# Reading a nanobody interface on an OsmC family peroxiredoxin

The target is an OsmC family peroxiredoxin from Myxococcia: MVEIQVVYEGDLHTRCTHGPSGSALETDAPKDNEGRGERFSPTDLLATSLGSCMLTTMGILARRRGWAFEGARARVEKHMVATPERRIGRLVVALELPAVPGEARPLLERAAHACPVKRSLHPDVAVDVHFRWDV

The starting binder is a nanobody (VHH): QVKLQQSGGGLVQPGGSLRLSCAASESISSDYVGGWYRQAPGNQRELVATIFSDGGTYYADSVKGRFTISRDNAKNTVYLQMNNLEPGDTAVYYCNLWRFPSDYGLADYWGQGTQVTVSS

Computed backbone of the complex, before any changes:
């Protein structure tokens, strides 16, 4: 069990503290939703968590196999829908990945799709993942 | 903990065939990825073949067309059929099963190794 404390500080702004580590982050509602838009929004954090999770699960496998993985990066696009209700409709994840043995690529791609955040998303959220190797 | 028991292997002449088996102590019908690796003396362990839970397969270029990986979920067993064996295929072969269980780290299991020797 991991406890995260979230405090509403006014002006549609929150402060979040990760209990085990004391690490903190802050959120704002986005400007197009009456927020300040100076920090990640709550749905930006959801999108961020997908990119981070995919890289983390890939990194775990790569480390266990001795494949160098440093410098891997993800770009995540968050696409909102307004109807029938406001939500994330699509997340596009572009992974830019270093050289690994060619036979490792399909295993690492499977690891990305196995990430717990992806498995925790509502089925109606479309997830498009693109792998670019040797970049 | 999943235990992997390997069988098969041995000495064979060039052009010959062998079939390796890897029996798991519990069901592999979930999202386990099956694989065979090999390690010759003085070399790093290399991935030879992969089979995903949906039946998709991948092969190293050095064995493509000669080796076939398969799985029998009812017997919790992964197989490697090795045809047209060459002296360069001589190695200890290790089976592997891995997956990411929900919310927890990598589950990664290895067989004990099976010697394959192709006499020149």
């Amino acid at each position: 069990m991991v406890e995260i404390q979230v405090v509403y500080e006014g002006d549609l702004h929150t402060r979040c503290t990760h209990g085990p580590s004391g690490s903190a982050l802050e959120t704002d509602a986005p400007k197009d939703n009456e927020g300040r838009g100076e920090r990640f929004s709550p749905t930006d954090l959801l999108a961020t968590s997908l990119g981070s999770c995919m890289l983390t699960t890939m990194g775990i496998l790569a480390r266990r196999r001795g494949w160098a993985f440093e410098g891997a990066r993800a770009r995540v696009e968050k696409h909102m829908v307004a109807t029938p209700e406001r939500r994330i409709g699509r997340l596009v994840v572009a992974l830019e990945l270093p050289a690994v043995p060619g036979e490792a690529r399909p295993l690492l791609e499977r690891a990305a799709h196995a990430c717990p955040v992806k498995r925790s998303l509502h089925p109606d959220v479309a997830v498009d993942v693109h792998f670019r190797w040797d970049v | 903990q999943v235990k992997l028991q390997q069988s098969g292997g041995g000495l064979v002449q060039p052009g010959g065939s062998l079939r390796l088996s890897c029996a798991a102590s519990e069901s592999i019908s979930s999202d386990y990825v099956g694989g065979w690796y090999r390690q010759a003396p003085g070399n790093q362990r290399e991935l030879v073949a992969t089979i995903f839970s949906d039946g998709g397969t991948y092969y190293a270029d050095s064995v493509k067309g000669r080796f076939t990986i398969s799985r029998d979920n009812a017997k919790n067993t992964v197989y490697l059929q090795m045809n047209n064996l060459e002296p360069g295929d001589t190695a200890v072969y290790y089976c592997n099963l891995w997956r990411f269980p929900s919310d927890y780290g990598l589950a990664d299991y290895w067989g004990q190794g099976t010697q394959v020797t192709v006499s020149s």

The site is largely helical. Target residues Ile60, Leu61, Pro106, Leu107 and Ala111 offer nonpolar surface, accompanied by the positively charged Arg64, Arg65 and Arg110. The nanobody meets them mainly with its CDR2 and CDR3 loops and nearby framework.

All structures and binding effects here are computational predictions, with no experimental measurements behind them. Numbering is sequential along each chain and follows no antibody scheme. Every mutation is in the binder, and each mutant is compared with the parent sequence, the best design up to that point.

## CDR2 and the surrounding contacts

The mutation p.Phe52Val removes a CDR2 ring that rests against target Pro106 and Arg110. Computationally, this mutant binds less favorably than the parent sequence, which is retained. No reliable bound arrangement emerges, but valine is plausibly too short to cover the same surface.

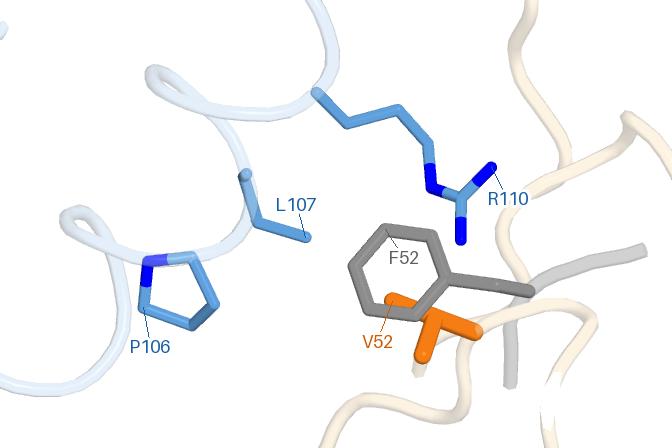
The p.Phe52Val mutation, with the old side chain gray, the new one orange, and target Pro106, Leu107 and Arg110 blue. The close-ups each come from a single predicted structure, whose polar contacts are dashed; the text goes by what most predictions agree on, which may be fewer bonds.

In p.Asp31Ile/p.Val33Thr/p.Asp108Ala, binder Asp31 starts out salt-bridged to target Arg119, Val33 grazes target Arg110, and Asp108 pairs with target Arg64 and Arg65. If these mutations were made, binding would be expected to suffer greatly, so they are dropped. The mutant cannot be placed with confidence. Removing two acids that face arginines is a likely cause, although their effects cannot be separated.

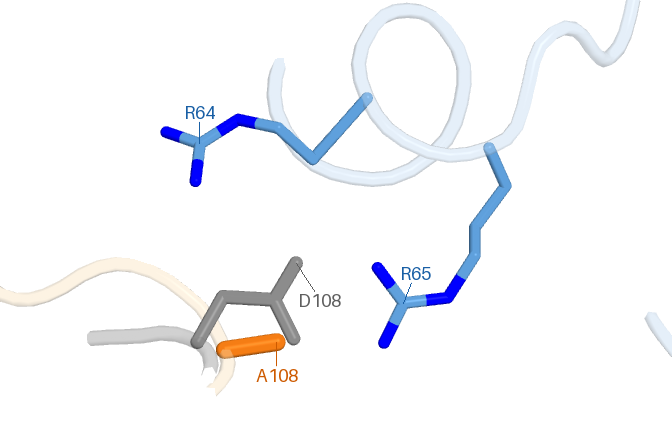
The p.Asp108Ala mutation, laid onto the parent's pose beside target Arg64 and Arg65.

The mutant p.Thr50Leu/p.Asp103Glu/p.Leu106Phe alters binder Thr50, which lies against target Leu107; Asp103, which skims target Pro116; and Leu106, which nestles among target Ile60, Leu61 and Arg64. After these mutations, the binder is predicted to show a large loss in affinity, and the parent sequence stays. The new contacts are uncertain. All three side chains grow, so crowding is one possible explanation.

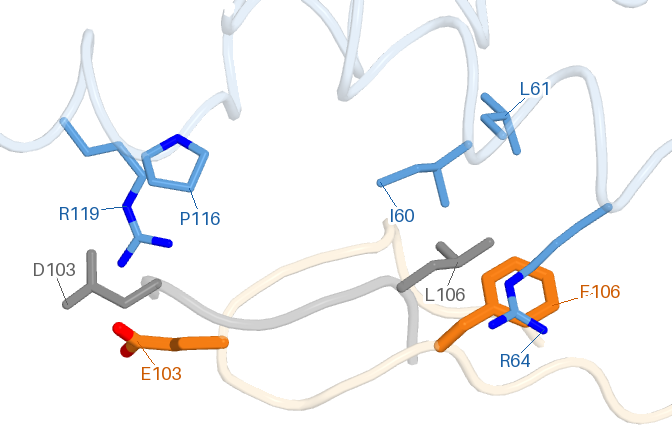
The p.Leu106Phe and p.Asp103Glu mutations, with target Ile60, Leu61, Arg64, Pro116 and Arg119.

## The aromatic side chains facing the helices

With p.Trp98Tyr/p.Phe100Trp, two CDR3 rings change. Binder Trp98 touches target Leu61, Leu107, Arg110 and Ala111, while binder Phe100 touches target Thr57, Ile60, Ala111 and Ala114. Should both mutations be made, recognition of the target is predicted to improve, and this mutant becomes the parent sequence.

Binder Tyr98 now leans on target Leu61, and Trp100 covers target Thr57, Ile60 and Leu61. The salt bridge from binder Asp31 to target Arg119 disappears. Moving the largest ring to position 100 may fit the helical surface better, but neither mutation can take the credit alone.

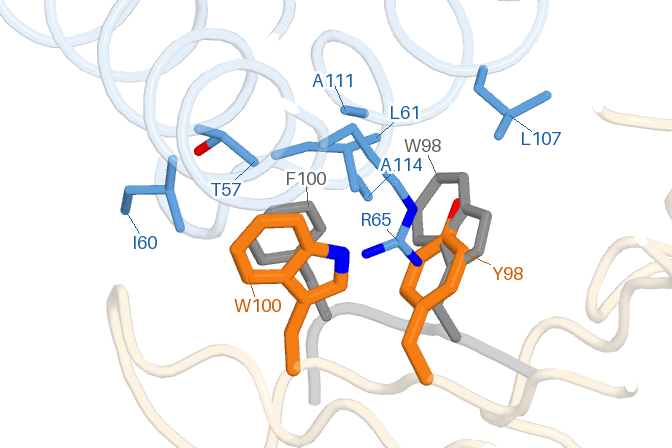
The p.Phe100Trp and p.Trp98Tyr mutations, with target Thr57, Ile60, Leu61, Leu107 and Ala111.

Next, p.Trp100Lys replaces the indole lying over target Thr57, Ile60 and Leu61. According to the structural model, this sharply decreases binding, so Trp100 stays. No dependable pose is found. A flexible, charged lysine is probably a poor substitute for a broad ring on this mostly nonpolar patch.

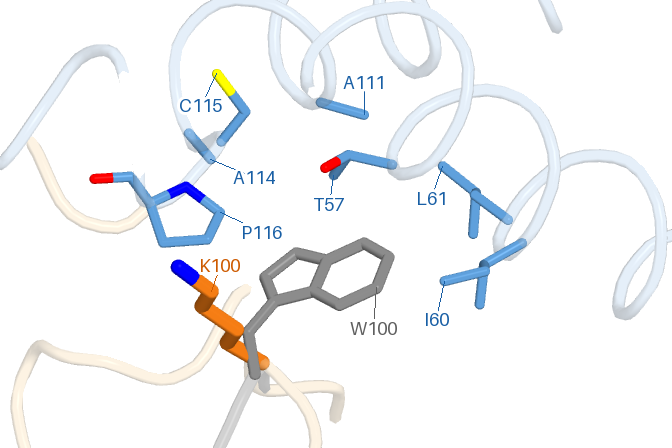
The p.Trp100Lys mutation, overlaid on the parent's pose near target Thr57, Ile60, Leu61 and Ala111.

The pair p.Phe52Met/p.Leu106Phe changes binder Phe52, now against target Leu107 and Arg110, and binder Leu106, still against target Ile60, Leu61 and Arg64. Computationally, the mutant binds far less favorably than the parent sequence and is set aside. Its placement is unresolved. Both mutants carrying Phe106 fare badly, suggesting that a rigid ring fits poorly there, though each includes other mutations.

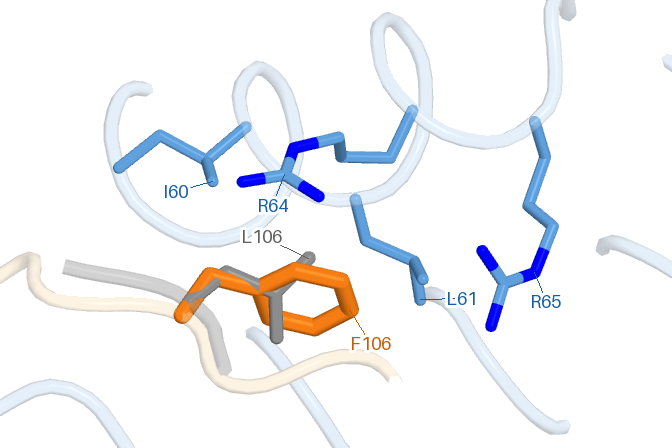
The p.Leu106Phe mutation, with target Ile60, Leu61, Arg64 and Arg65.

In p.Tyr104Trp/p.Asp108Tyr, the original tyrosine contacts target Cys53, Thr56, Ile60 and Pro116, and the aspartate bridges target Arg64 and Arg65. If these mutations were made, predicted binding would be severely compromised, so the parent sequence stands. Without a trustworthy pose, lost charge pairing and added bulk both remain possible causes.

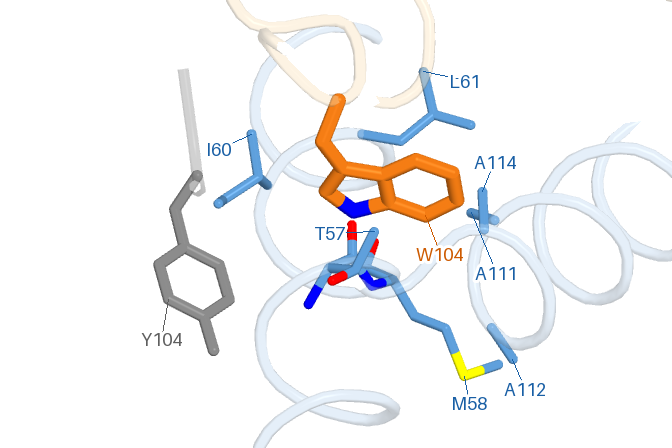
The p.Tyr104Trp mutation, superimposed on the parent's pose with target Thr57, Met58, Ile60, Leu61 and Ala111.

The mutant p.Phe52Tyr/p.Tyr98Trp adds a hydroxyl to the ring beside target Leu107 and Arg110, and restores tryptophan where tyrosine meets target Leu61. After these mutations, the binder is expected to show a steep loss in affinity, and neither is kept. The model settles on no clear arrangement. The hydroxyl may be hard to accommodate, or binder Trp98 may crowd its neighbor Trp100.

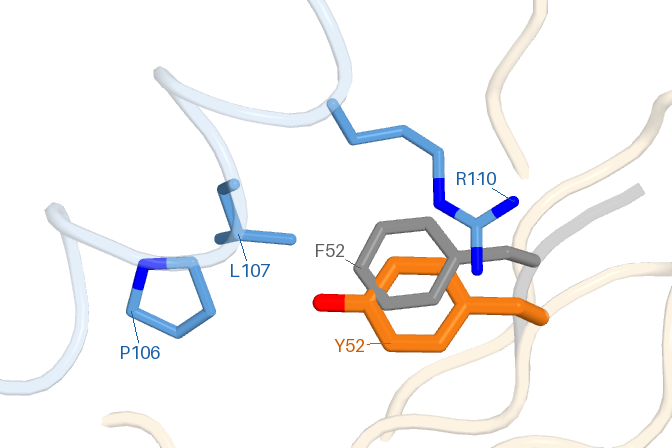
The p.Phe52Tyr mutation, with target Pro106, Leu107 and Arg110.

## Around the target's arginines

The mutation p.Gly56Asp adds a side chain to a CDR2 position that only brushes target Arg110. Should it be made, recognition is predicted to improve greatly, and the mutant becomes the parent sequence.

Binder Asp56 forms a salt bridge with target Arg110, the likely source of the gain. Further contacts appear between binder Leu47, Tyr98 and Trp100 and target Trp67, Leu107 and Ala114, respectively, suggesting that the nanobody also settles more closely.

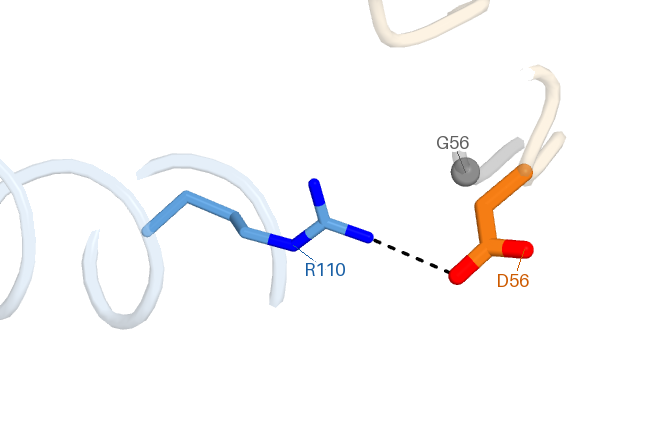
The p.Gly56Asp mutation, with target Arg110.

In p.Arg99Trp/p.Pro101Val/p.Leu106Met, binder Arg99 and Pro101 have no persistent target contact, while Leu106 sits against target Ile60, Leu61 and Arg64. According to the structural model, the combination increases binding, and all three mutations enter the parent sequence.

Binder Met106 keeps leucine's partners and adds a backbone hydrogen bond to target Arg64. Binder Trp99 and Val101 make no lasting contact, and Leu47 loses target Trp67. Methionine's flexibility may help, but so may a change in loop shape caused by the other two mutations.

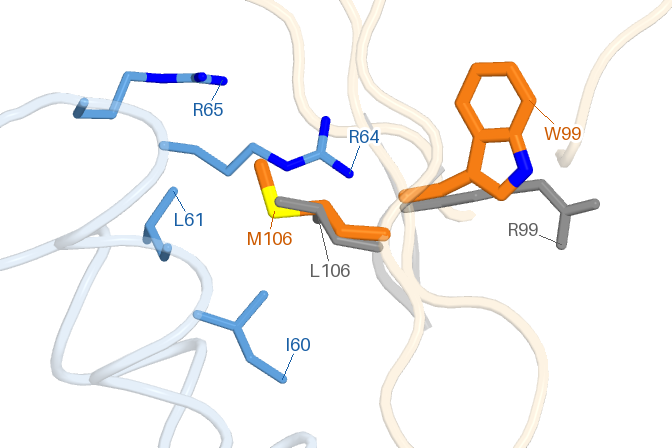
The p.Leu106Met and p.Arg99Trp mutations, with target Ile60, Leu61, Arg64 and Arg65.

With p.Asp108Asn, the side chain that pairs with target Arg64 and Arg65 becomes neutral at nearly the same size. Computationally, this mutant binds much less favorably than the parent sequence, so Asp108 stays.

A hydrogen bond to target Arg65 replaces the salt bridges. Binder Phe52, Ala60 and Tyr98 also lose touch with target Pro106, Glu103 and Leu107, respectively. Because shape changes so little, charge is probably what this position supplies.

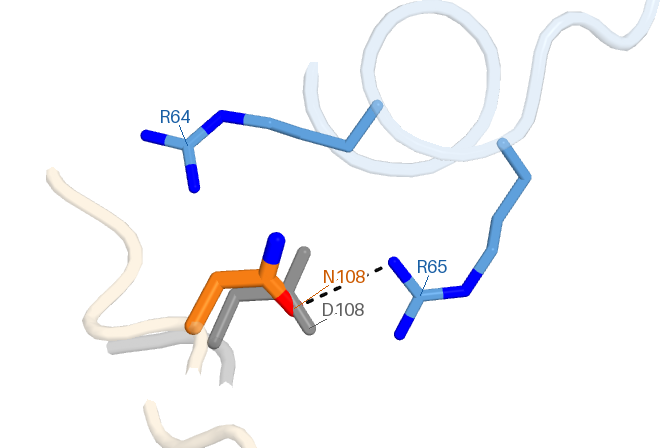
The p.Asp108Asn mutation, with target Arg64 and Arg65.

## The surfaces near target Pro116 and Leu107

The mutation p.Tyr104Asn replaces the ring spanning target Cys53, Thr56, Ile60 and Pro116. If it were made, binding would be expected to weaken, so Tyr104 is retained. Binder Asn104 only just reaches target Thr56 and Ile60, and Tyr98 loses target Leu107. The small polar amide apparently cannot fill the ring's place.

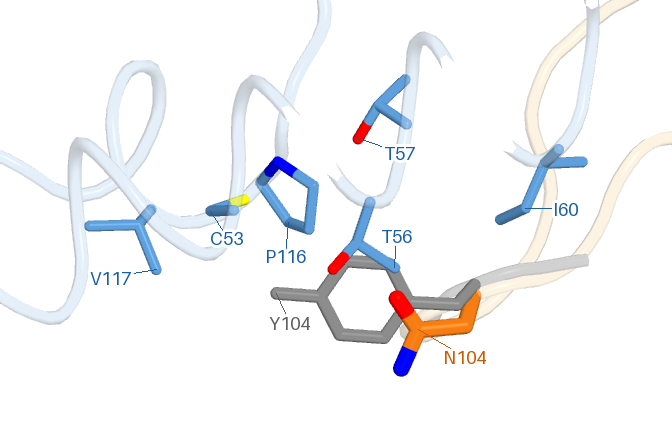
The p.Tyr104Asn mutation, with target Cys53, Thr56, Ile60 and Pro116.

In p.Trp100Phe/p.Asp103Gly, the tryptophan being replaced covers target Thr57, Ile60, Leu61 and Ala111, while the aspartate grazes target Pro116. After these mutations, the binder shows a large computed loss in affinity, and the parent sequence is kept.

Binder Phe100 touches target Thr57, Ala111 and Ala114 but misses Ile60 and Leu61, while binder Gly103 still grazes target Pro116. Binder Tyr58 gains target Glu103, but framework residues Tyr37, Leu47 and Ala60 lose their respective interactions with target Arg65, Leu107 and Glu103. The smaller ring may be responsible, although glycine could also loosen the loop.

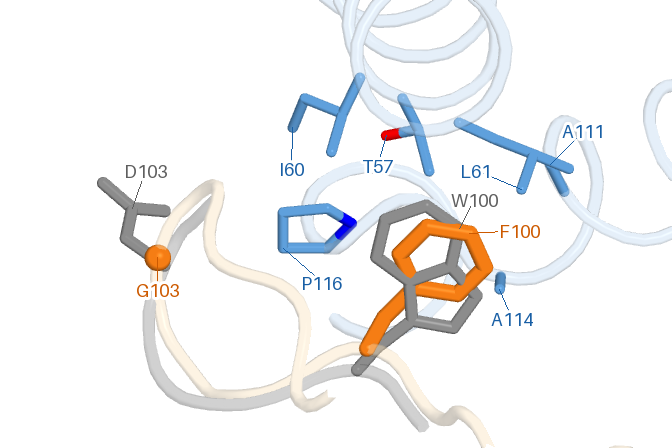
The p.Trp100Phe and p.Asp103Gly mutations, with target Thr57, Ile60, Leu61, Ala111, Ala114 and Pro116.

The mutant p.Thr50Ser/p.Phe52Trp/p.Tyr98Val alters three residues that meet target Leu107. Binder Phe52 also touches target Pro106 and Arg110, and Tyr98 touches target Leu61. Should these mutations be made, modelled recognition deteriorates sharply, so they are discarded. No convincing complex emerges. Shrinking two side chains while enlarging the third may spoil their shared fit.

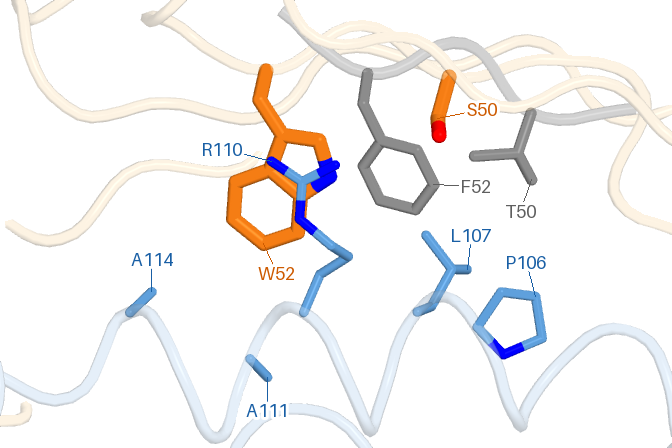
The p.Phe52Trp and p.Thr50Ser mutations, with target Pro106, Leu107 and Arg110.

The pair p.Thr50Lys/p.Asp103Trp changes the threonine against target Leu107 and the aspartate that skims target Pro116. According to the structural model, it greatly decreases binding, leaving the parent sequence in place. There are no reliable contacts to explain this, though a long, charged lysine seems ill suited to facing leucine.

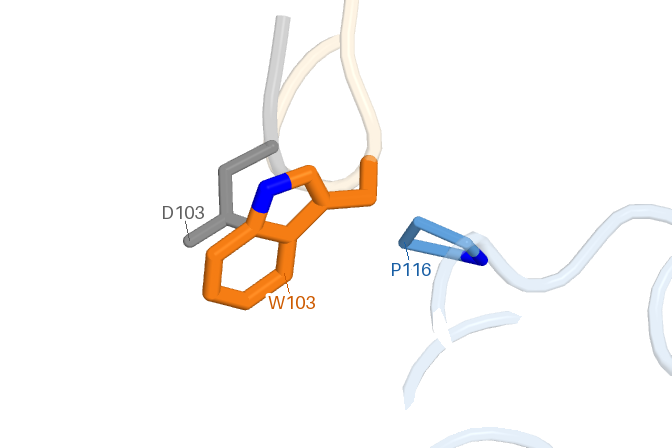
The p.Asp103Trp mutation, laid onto the parent's pose near target Pro116.

## The whole interface

The best design carries p.Gly56Asp/p.Trp98Tyr/p.Arg99Trp/p.Phe100Trp/p.Pro101Val/p.Leu106Met. Its interface is confidently modelled, and its predicted binding is far better than that of the starting nanobody.

Its sequence is: QVKLQQSGGGLVQPGGSLRLSCAASESISSDYVGGWYRQAPGNQRELVATIFSDGDTYYADSVKGRFTISRDNAKNTVYLQMNNLEPGDTAVYYCNLYWWVSDYGMADYWGQGTQVTVSS

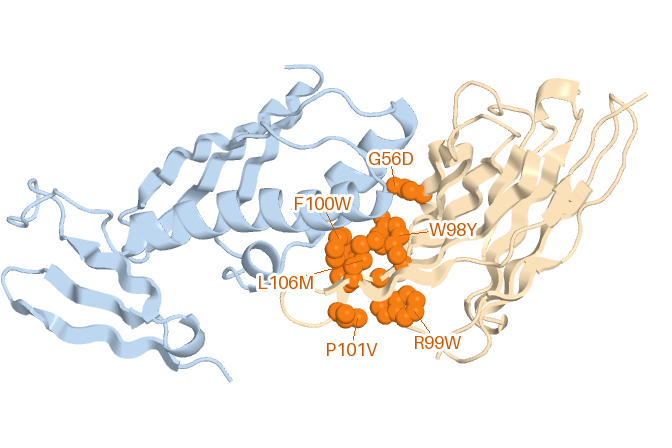
The whole complex, with the target pale blue, the binder pale orange, and side chains that differ from the start as orange spheres.

The predictions favor acids facing the target's arginines. Binder Asp56, alongside Asp54, pairs with target Arg110, and binder Asp108 pairs with target Arg64 and Arg65. They also favor broad rings on the nonpolar surface: binder Phe52 over target Pro106 and Leu107, Trp100 over target Ile60 and Leu61, and Tyr104 against target Cys53 and Pro116. Single mutations support the choices at binder positions 52, 56, 100, 104 and 108.

A small Thr50, an aromatic Tyr98 and a flexible, nonpolar Met106 round out the binder's favored surface, although their evidence comes only from combined mutations. The predictions argue against neutralizing binder Asp108, putting lysine at position 100, or trading the rings at 52 and 104 for small side chains. Less certainly, they also disfavor extra bulk at position 50 and phenylalanine at 106.